# An antibody Fv against a Paenibacillus oxidoreductase

The target is an NAD(P)-dependent oxidoreductase of the SDR family from Paenibacillus, or possibly one domain of it. The site spans helices rich in charged and polar side chains, along with neighboring strands and loops.

Target sequence: MKNKVVIVTGAGTGLGKAVAIKLAEEGAQVVLVGRRKEKLQDVAQIIKNSGGQSLIIPADITDQDDVQRLRDQVLEQTGRIDVLINNAQGVQVRTSPFMI

Starting Fv sequence: VH: EVQLVESGPALVKPTQTLTLTCSFSGFSLSDSGVRVSWIRQPPGKALEWLALIAISDDEDYITYSSSLKTRLTISKDTSKSQVVLTMTNMDPVDTATYYCARLGDVSTGEWGAFRLWGRGTLVTVSS VL: QPVLTQPPSASGTPGQRVTISCSGSSSDIGLFDVSWYQQVPGTAPKLLIYGDDDRASGVPDRFSGSKSATSASLAISGLQSEDEADYYCAAPPYSSGSATVFGGGTKLTVL

Predicted complex (target, then binder):
Amino acid sequence: MKNKVVIVTGAGTGLGKAVAIKLAEEGAQVVLVGRRKEKLQDVAQIIKNSGGQSLIIPADITDQDDVQRLRDQVLEQTGRIDVLINNAQGVQVRTSPFMI
Amino acid sequence: EVQLVESGPALVKPTQTLTLTCSFSGFSLSDSGVRVSWIRQPPGKALEWLALIAISDDEDYITYSSSLKTRLTISKDTSKSQVVLTMTNMDPVDTATYYCARLGDVSTGEWGAFRLWGRGTLVTVSS
Amino acid sequence: QPVLTQPPSASGTPGQRVTISCSGSSSDIGLFDVSWYQQVPGTAPKLLIYGDDDRASGVPDRFSGSKSATSASLAISGLQSEDEADYYCAAPPYSSGSATVFGGGTKLTVL
Repeated sequence: MKNKVVIVTGAGTGLGKAVAIKLAEEGAQVVLVGRRKEKLQDVAQIIKNSGGQSLIIPADITDQDDVQRLRDQVLEQTGRIDVLINNAQGVQVRTSPFMI
Repeated sequence: EVQLVESGPALVKPTQTLTLTCSFSGFSLSDSGVRVSWIRQPPGKALEWLALIAISDDEDYITYSSSLKTRLTISKDTSKSQVVLTMTNMDPVDTATYYCARLGDVSTGEWGAFRLWGRGTLVTVSS
Repeated sequence: QPVLTQPPSASGTPGQRVTISCSGSSSDIGLFDVSWYQQVPGTAPKLLIYGDDDRASGVPDRFSGSKSATSASLAISGLQSEDEADYYCAAPPYSSGSATVFGGGTKLTVL
């Protein structure tokens, strides 16, 4: 996963949080997505303390305007999207930005 | 070493179109993940972000300052190692030093940081 | 659109510690990675700090960054005469329709 840009939805708690931290430990650039910004900040701090890297984007993935904004913001900040882990709607792994 | 150099006219008349070129050495625009911005600074004033191009294997991502987007076009010329900014309908308030800057690579964690800057080019707009 | 507010000026004497603040107009600055730039008059900006608190290559460790939920800070310890410059913070306030917003800048004078 090193240097891959990985979007994790539902990243603020539970399985999404654990997956995000693990991927960051493996050298991924993790995009933390969820509705509760405070929870995402907690995860980002854990990742930073372990020497990993993350980007926080609060979003409701059931809202199509939020999904479009999320895609645009990730491309602005990273230039790429390599993997999507859609934890908030069941775990799905995608390698195309079109599946957000 | 890696360098960016801005070029273009020093003087532009009101209503004219400004074309600025950012030339690169030490890296390739064909590399995935290269991101370049244009930023301007009016004399004695703050920095203002103008535009970004993020180059990818698939489709480049382009975005503009919302207040200026109708006047701006950013493009690349990979064969010349250049990024080009065009700004239409120039006005005396657009007098500024124009910089191109490369954002840091994703691998270094420099999300949104302008790691390398050109020296800038002063563009004066006067009648 | 979020505005990053910096004091227009700051000053200190050689050897002092000086802090320059960067405040957002909204509570969202805590979500964004903040970067800091030094601009010596007549020159291009130079990256000092990225990721809130990481020093760019070649930047002395007397420069440090920090961030809270509502503001970011650049600290310069052991102030030296060559530190006299303009300092800018920047962040990507995604809600503003701009990829990056710069603060208004702080002119640091070394007395």

Numbering is sequential along each chain, and binder residues carry the label VH or VL. Every structure and binding effect here, however plausible, is computed rather than measured. Each design is made from and compared with the reference, the best design so far, which is initially the starting Fv.

## Around the target's Glu76 helix

What comes of isoleucine in place of VL Thr100, in CDR-L3? Predicted affinity falls. The threonine has no steady contact with the target, and the variant cannot be placed reliably, so contacts do not explain the loss.

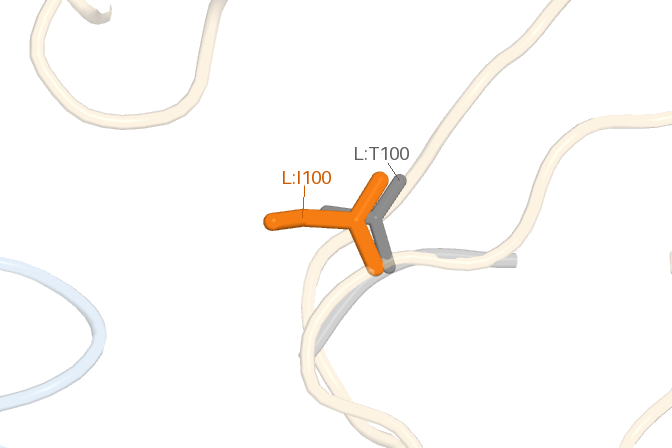
Isoleucine in place of VL Thr100, with the old side chain gray and the new one orange; target residues, blue in other close-ups, are too distant to appear. In every panel, a dashed line is a polar contact in that particular model; the discussion ignores those that don't recur across predictions.

How does the Fv fare with arginine in place of VH Tyr61, valine in place of VL Gly51 and tryptophan in place of VL Asp53? The predicted loss is large, and no dependable pose emerges. In the reference, VH Tyr61 lies against target Asp72, Leu75 and Glu76 and hydrogen-bonds to Glu76. Target Lys48 has a hydrogen bond to the VL Gly51 backbone and a salt bridge to VL Asp53, which tryptophan cannot supply. Either patch could account for the loss.

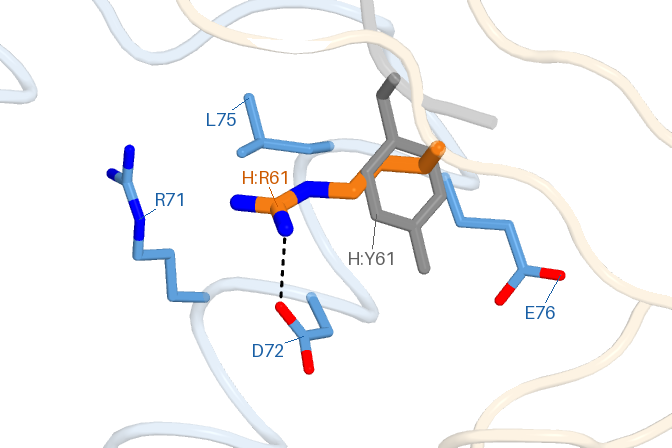
Arginine in place of VH Tyr61, beside target Arg71, Asp72, Leu75 and Glu76.

What about arginine in place of VH Tyr61 alone? This is computed to be strongly unfavorable too, again with an uncertain pose. A positive charge might seem suited to target Asp72 and Glu76, but this CDR-H2 position appears to benefit more from a flat ring that covers the helix and offers a hydroxyl.

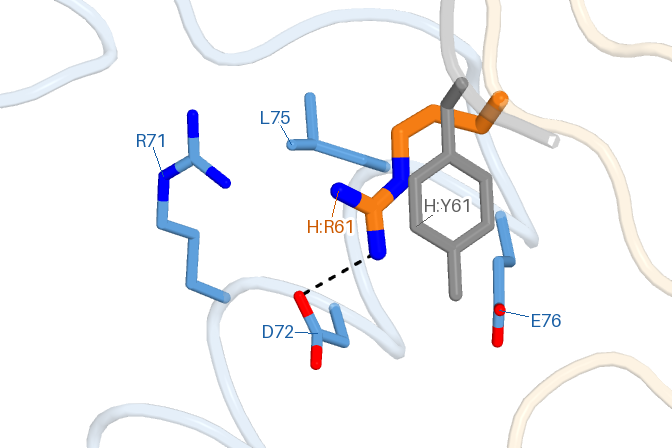
Arginine alone in place of VH Tyr61, with target Arg71, Asp72, Leu75 and Glu76.

What follows from glutamate in place of VH Arg35 and lysine in place of VL Tyr94? The modelled interaction gets much weaker, with no settled arrangement. VH Arg35, in CDR-H1, hydrogen-bonds to the backbone of target Glu76 and Gln77, while VL Tyr94, in CDR-L3, rests on target Gln73. Glutamate cannot donate such bonds and lysine lacks a ring, so both edits may contribute.

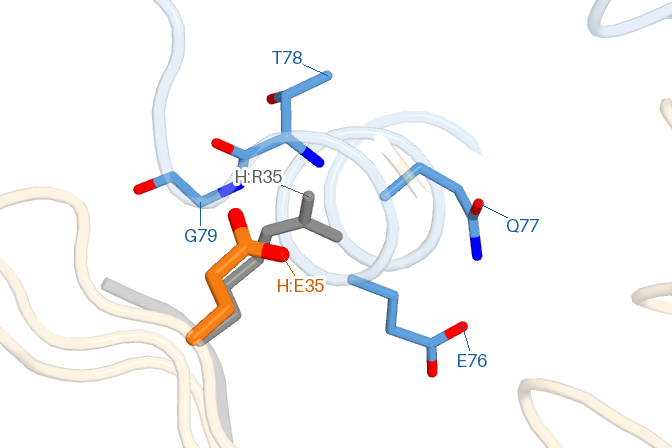
Glutamate in place of VH Arg35, laid onto the reference pose near target Glu76, Gln77, Thr78 and Gly79.

And aspartate in place of VL Tyr94, by itself? Predicted affinity falls sharply. The variant's contacts are unresolved, but a short carboxylate probably cannot cover target Gln73 as the ring does, and it may be repelled by target Glu76.

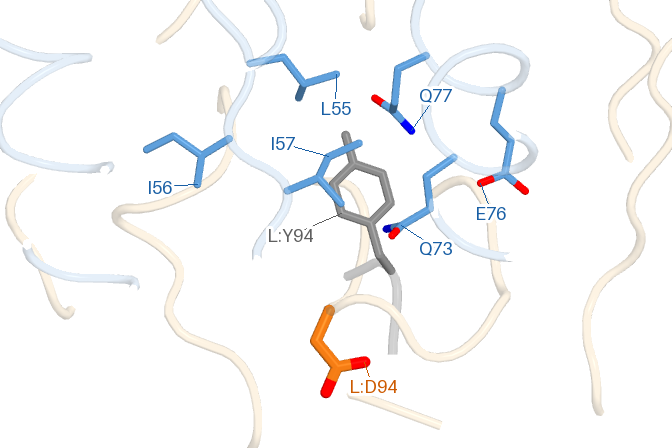
Aspartate in place of VL Tyr94, with target residues including Ile57, Gln73, Glu76 and Gln77.

What does tyrosine in place of VH Arg35 do? It brings a large predicted loss and leaves the pose in doubt. Arginine's flexible reach and hydrogen-bond donors plausibly suit the exposed backbone at the helix end better than a rigid phenol does. The starting Fv remains the reference.

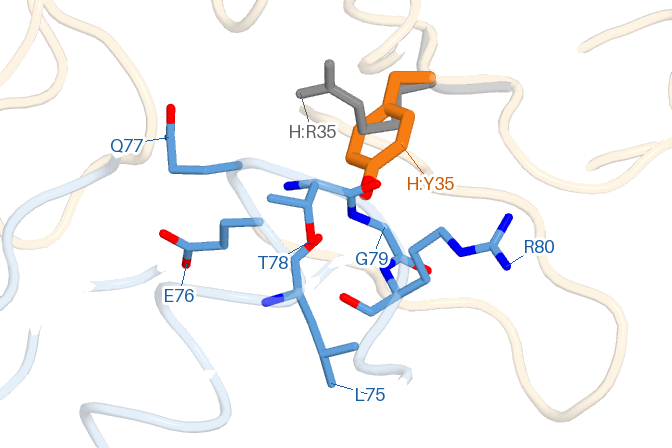
Tyrosine in place of VH Arg35, laid onto the reference pose beside target Leu75 through Arg80.

Where do leucine in place of VH Ala54 and asparagine in place of VL Asp54 lead? To a large predicted gain, and both edits enter the reference. In CDR-H2, the alanine only grazes target Leu75 and Gly79, whereas leucine settles against them. VH Arg35 also reaches target Gly79, and VH Gly112 forms a backbone-to-backbone hydrogen bond with target Gln77, although VH Leu52 leaves target Glu76 and VL Leu31 leaves target Ile56. VL position 54 has no steady contact before or after. Better nonpolar filling by leucine is thus the likelier explanation, though neither edit is tested alone.

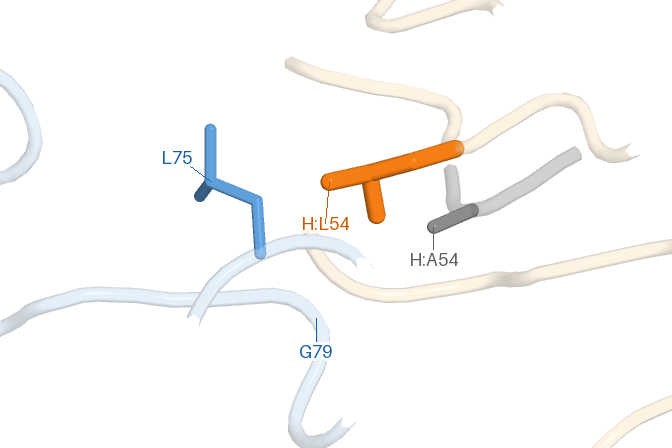
Leucine in place of VH Ala54, beside target Leu75 and Gly79.

## CDR-L3 and the surrounding loops

What happens with threonine in place of VL Tyr94 and histidine in place of VL Ala99? The modelled interaction gets weaker. In the new reference, the tyrosine lies against target Pro58, Arg69 and Gln73, hydrogen-bonding to Arg69 and the Pro58 backbone. Threonine merely brushes Gln73. Histidine trades alanine's packing against target Glu76 for a hydrogen bond from its own backbone, and VL Ser95 and Gly97 gain backbone bonds too, but these apparently do not make up for the ring.

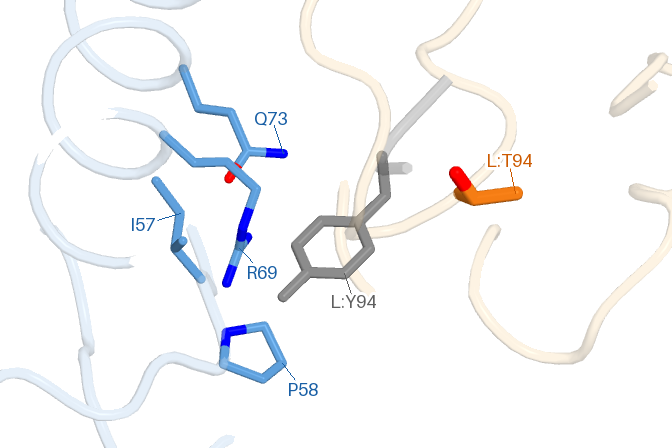
Threonine in place of VL Tyr94, with target Ile57, Pro58, Arg69 and Gln73.

How about aspartate in place of VH Gly33, glycine in place of VL Ser27 and aspartate in place of VL Tyr94? The combination is computed to be very unfavorable, and its placement is unreliable. It removes the tyrosine ring and the serine that hydrogen-bonds to target Lys37, and adds charge near target Gly79. The earlier result for aspartate at VL position 94 suggests that this edit could suffice.

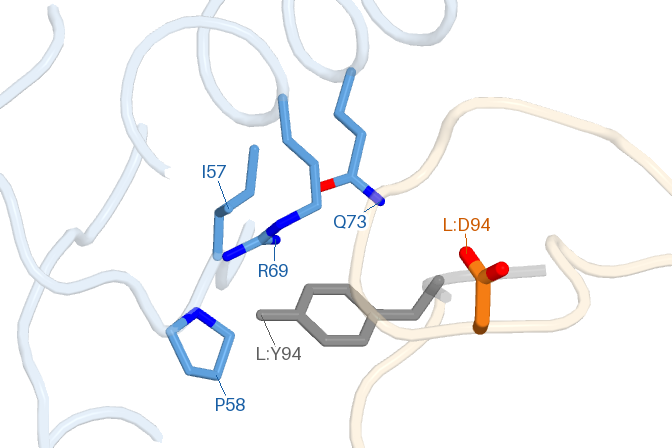
Aspartate in place of VL Tyr94, laid onto the reference pose near target Ile57, Pro58, Arg69 and Gln73.

What results from tyrosine in place of VH Leu103, alanine in place of VH Arg115 and serine in place of VL Ala99? A predicted loss. VH position 103 still only skims target Glu76, and VH position 115 stays out of steady contact, but serine sits more loosely against Glu76 than alanine does. The bond from VH Gly112 to target Gln77 also disappears. These changes may outweigh new contacts from VH Trp111 to target Gln53 and from VL Leu31 to target Ile56.

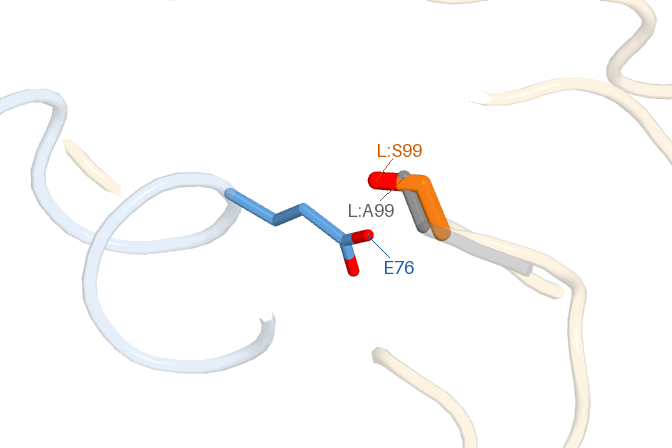
Serine in place of VL Ala99, beside target Glu76.

## CDR-L1 and CDR-H1

What is the effect of tyrosine in place of VL Asp33? Predicted affinity rises, and this design becomes the reference. The aspartate has no steady partner, while tyrosine hydrogen-bonds to the backbone of target Ser54, probably because it is long enough to reach that strand. Elsewhere, VL Asp28 gains a salt bridge to target Lys37, and VH Val106 loses contact with target Thr78.

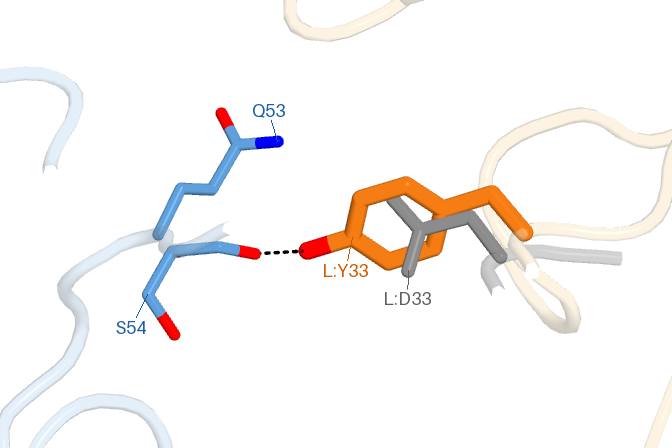
Tyrosine in place of VL Asp33, beside target Gln53 and Ser54.

And on the other chain, tyrosine in place of VH Gly33? Predicted affinity is essentially unchanged, so the reference stays. Glycine grazes target Gly79, and the ring adds only glancing contact with target Arg80 and Pro97, while VH Val106 picks up target Asn3. There seems to be room for bulk here, but little for it to grip.

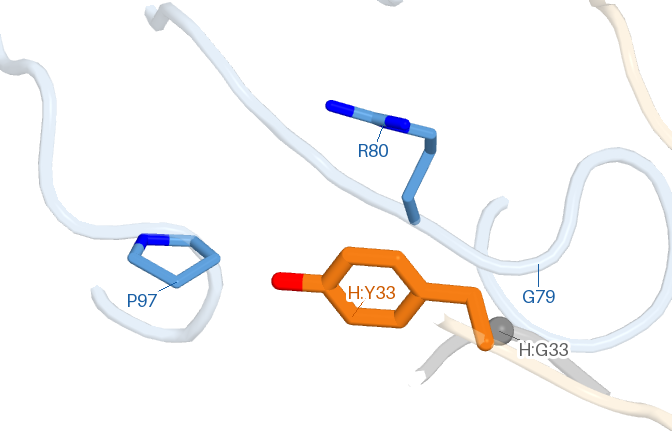
Tyrosine in place of VH Gly33, with target Gly79, Arg80 and Pro97.

What do alanine in place of VH Leu103, histidine in place of VL Asp28 and asparagine in place of VL Leu31 do together? The modelled interaction gets far weaker. The salt bridge from VL Asp28 to target Lys37 goes, as does the faint contact of VH Leu103 with target Glu76. VL Leu31 covers target Gln41, Ile56 and Pro58, but polar asparagine keeps only Ile56. VL Ser26 now bonds to target Lys37 and VH Val106 regains target Thr78, seemingly too little compensation, though no single edit can be blamed.

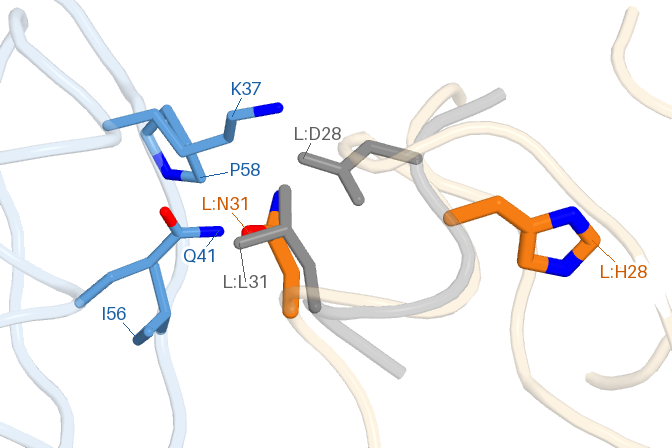
Asparagine in place of VL Leu31 and histidine in place of VL Asp28, with target Lys37, Gln41, Ile56 and Pro58.

How does glutamine in place of VH Arg35 fare? Predicted affinity falls steeply, and no clear pose is found. Arginine bonds to the backbone of target Glu76 and Gln77 and lies along Thr78 and Gly79. Glutamine can also donate hydrogen bonds, so arginine's length, charge or geometry probably matters, consistent with the tyrosine and glutamate designs.

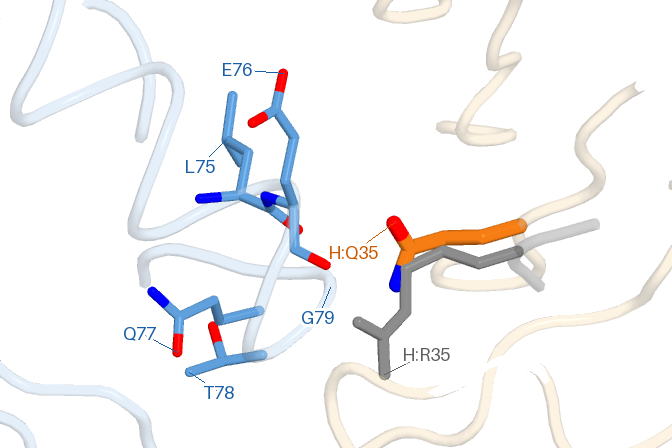
Glutamine in place of VH Arg35, beside target Leu75 through Gly79.

## The target's strands and helix end

What comes of arginine in place of VH Asp58 and glycine in place of VH Trp111? The modelled interaction stays about as strong, and neither edit is kept. The CDR-H3 tryptophan spreads across target Gln29, Gln53, Ser54, Leu55 and Thr78, whereas glycine hardly reaches Gln77. Arginine adds a faint contact with target Ser96 where aspartate has no steady one, and VH Val106 returns to target Thr78. The contacts do not explain why so much packing can go at so little cost.

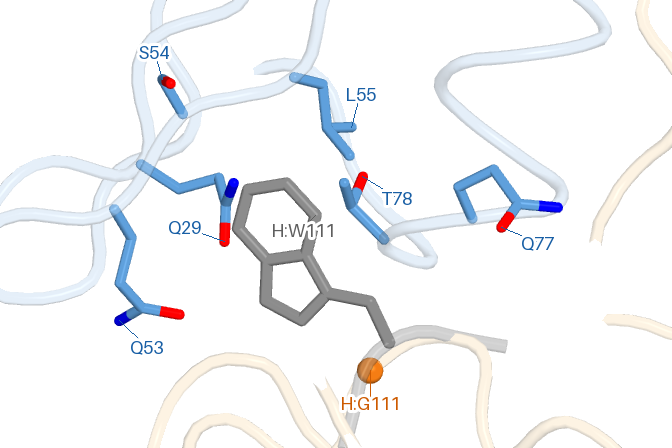
Glycine in place of VH Trp111, with target Gln29, Gln53, Ser54, Leu55, Gln77 and Thr78.

What about tyrosine in place of VH Leu54, serine in place of VH Gly109 and tyrosine in place of VL Ala99? This is computed to be unfavorable. The pose shifts, and VH Tyr54 gives up leucine's contact with target Leu75 while bonding to the backbone of target Glu76 and Gln77. VH Arg35 loses those very bonds. VL Tyr99 meets target Gln77 instead of Glu76, and VH position 109 still only brushes target Gln53. Displacing the arginine may cost more than the shifted pose gains, including its new contacts with target Lys48.

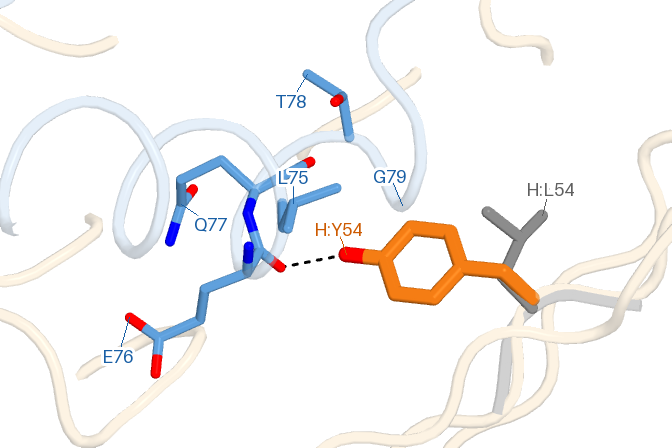
Tyrosine in place of VH Leu54, with the reference binder laid onto the new pose beside target Leu75 through Gly79.

What follows from tyrosine in place of VH Gly33, aspartate in place of VL Pro93 and isoleucine in place of VL Thr100? A predicted gain, and all three edits are kept. The tyrosine only skims target Gly79 and Arg80, and neither VL position has a steady contact before or after. Elsewhere, VH Val106, VH Trp111 and VL Tyr33 gain packing against target Thr78, Gln77 and Gln53 respectively, while VL Asp28 loses its salt bridge. Alone, the tyrosine is computed to be neutral, and the isoleucine unfavorable in the starting Fv. Replacing proline may let CDR-L3 settle differently, but that edit is never isolated.

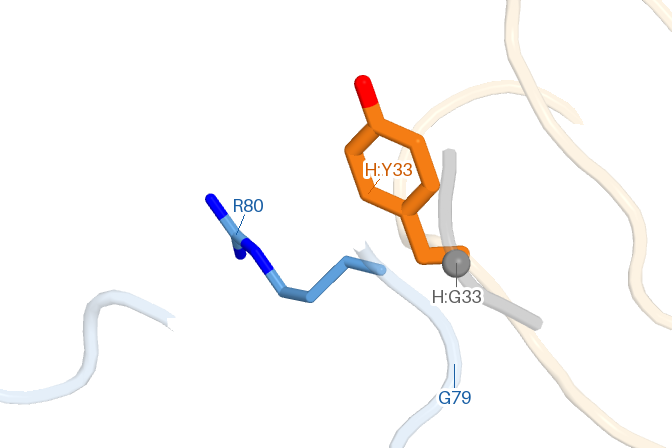
Tyrosine in place of VH Gly33, beside target Gly79 and Arg80.

## The whole interface

This last design is the best overall, with a large predicted gain over the start. It carries VH Tyr33 and Leu54, together with VL Tyr33, Asn54, Asp93 and Ile100.

Final Fv sequence: VH: EVQLVESGPALVKPTQTLTLTCSFSGFSLSDSYVRVSWIRQPPGKALEWLALILISDDEDYITYSSSLKTRLTISKDTSKSQVVLTMTNMDPVDTATYYCARLGDVSTGEWGAFRLWGRGTLVTVSS VL: QPVLTQPPSASGTPGQRVTISCSGSSSDIGLFYVSWYQQVPGTAPKLLIYGDDNRASGVPDRFSGSKSATSASLAISGLQSEDEADYYCAAPDYSSGSAIVFGGGTKLTVL

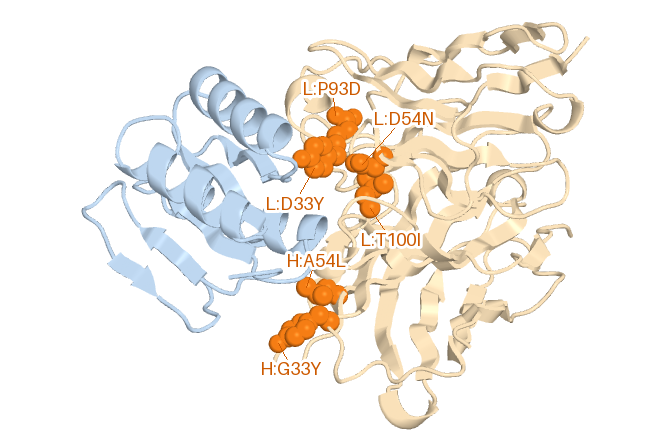
The final complex, with the target pale blue, the binder pale orange and side chains that differ from the start as orange spheres.

What, then, does this target want? The predictions favor a close fit around its Glu76 helix: arginine at VH 35 to bond to the backbone, tyrosines at VH 61 and VL 94 to combine ring packing with hydrogen bonds, and probably a medium-sized aliphatic side chain at VH 54 against target Leu75 and Gly79.

Beyond that helix, they favor tyrosine at VL 33, reaching the backbone of target Ser54. Grouped edits give more tentative support to leucine at VL 31 over target Ile56 and Pro58, and to a small alanine at VL 99. VL Asp53 keeps its salt bridge to target Lys48, though its own contribution is unknown, and VH Trp111 appears less essential than its broad contact suggests.

The predictions argue against replacing VH Arg35, crowding it with a competing hydrogen-bond donor, or exchanging VH Tyr61 or VL Tyr94 for a charged side chain, even where the nearby target charges look complementary.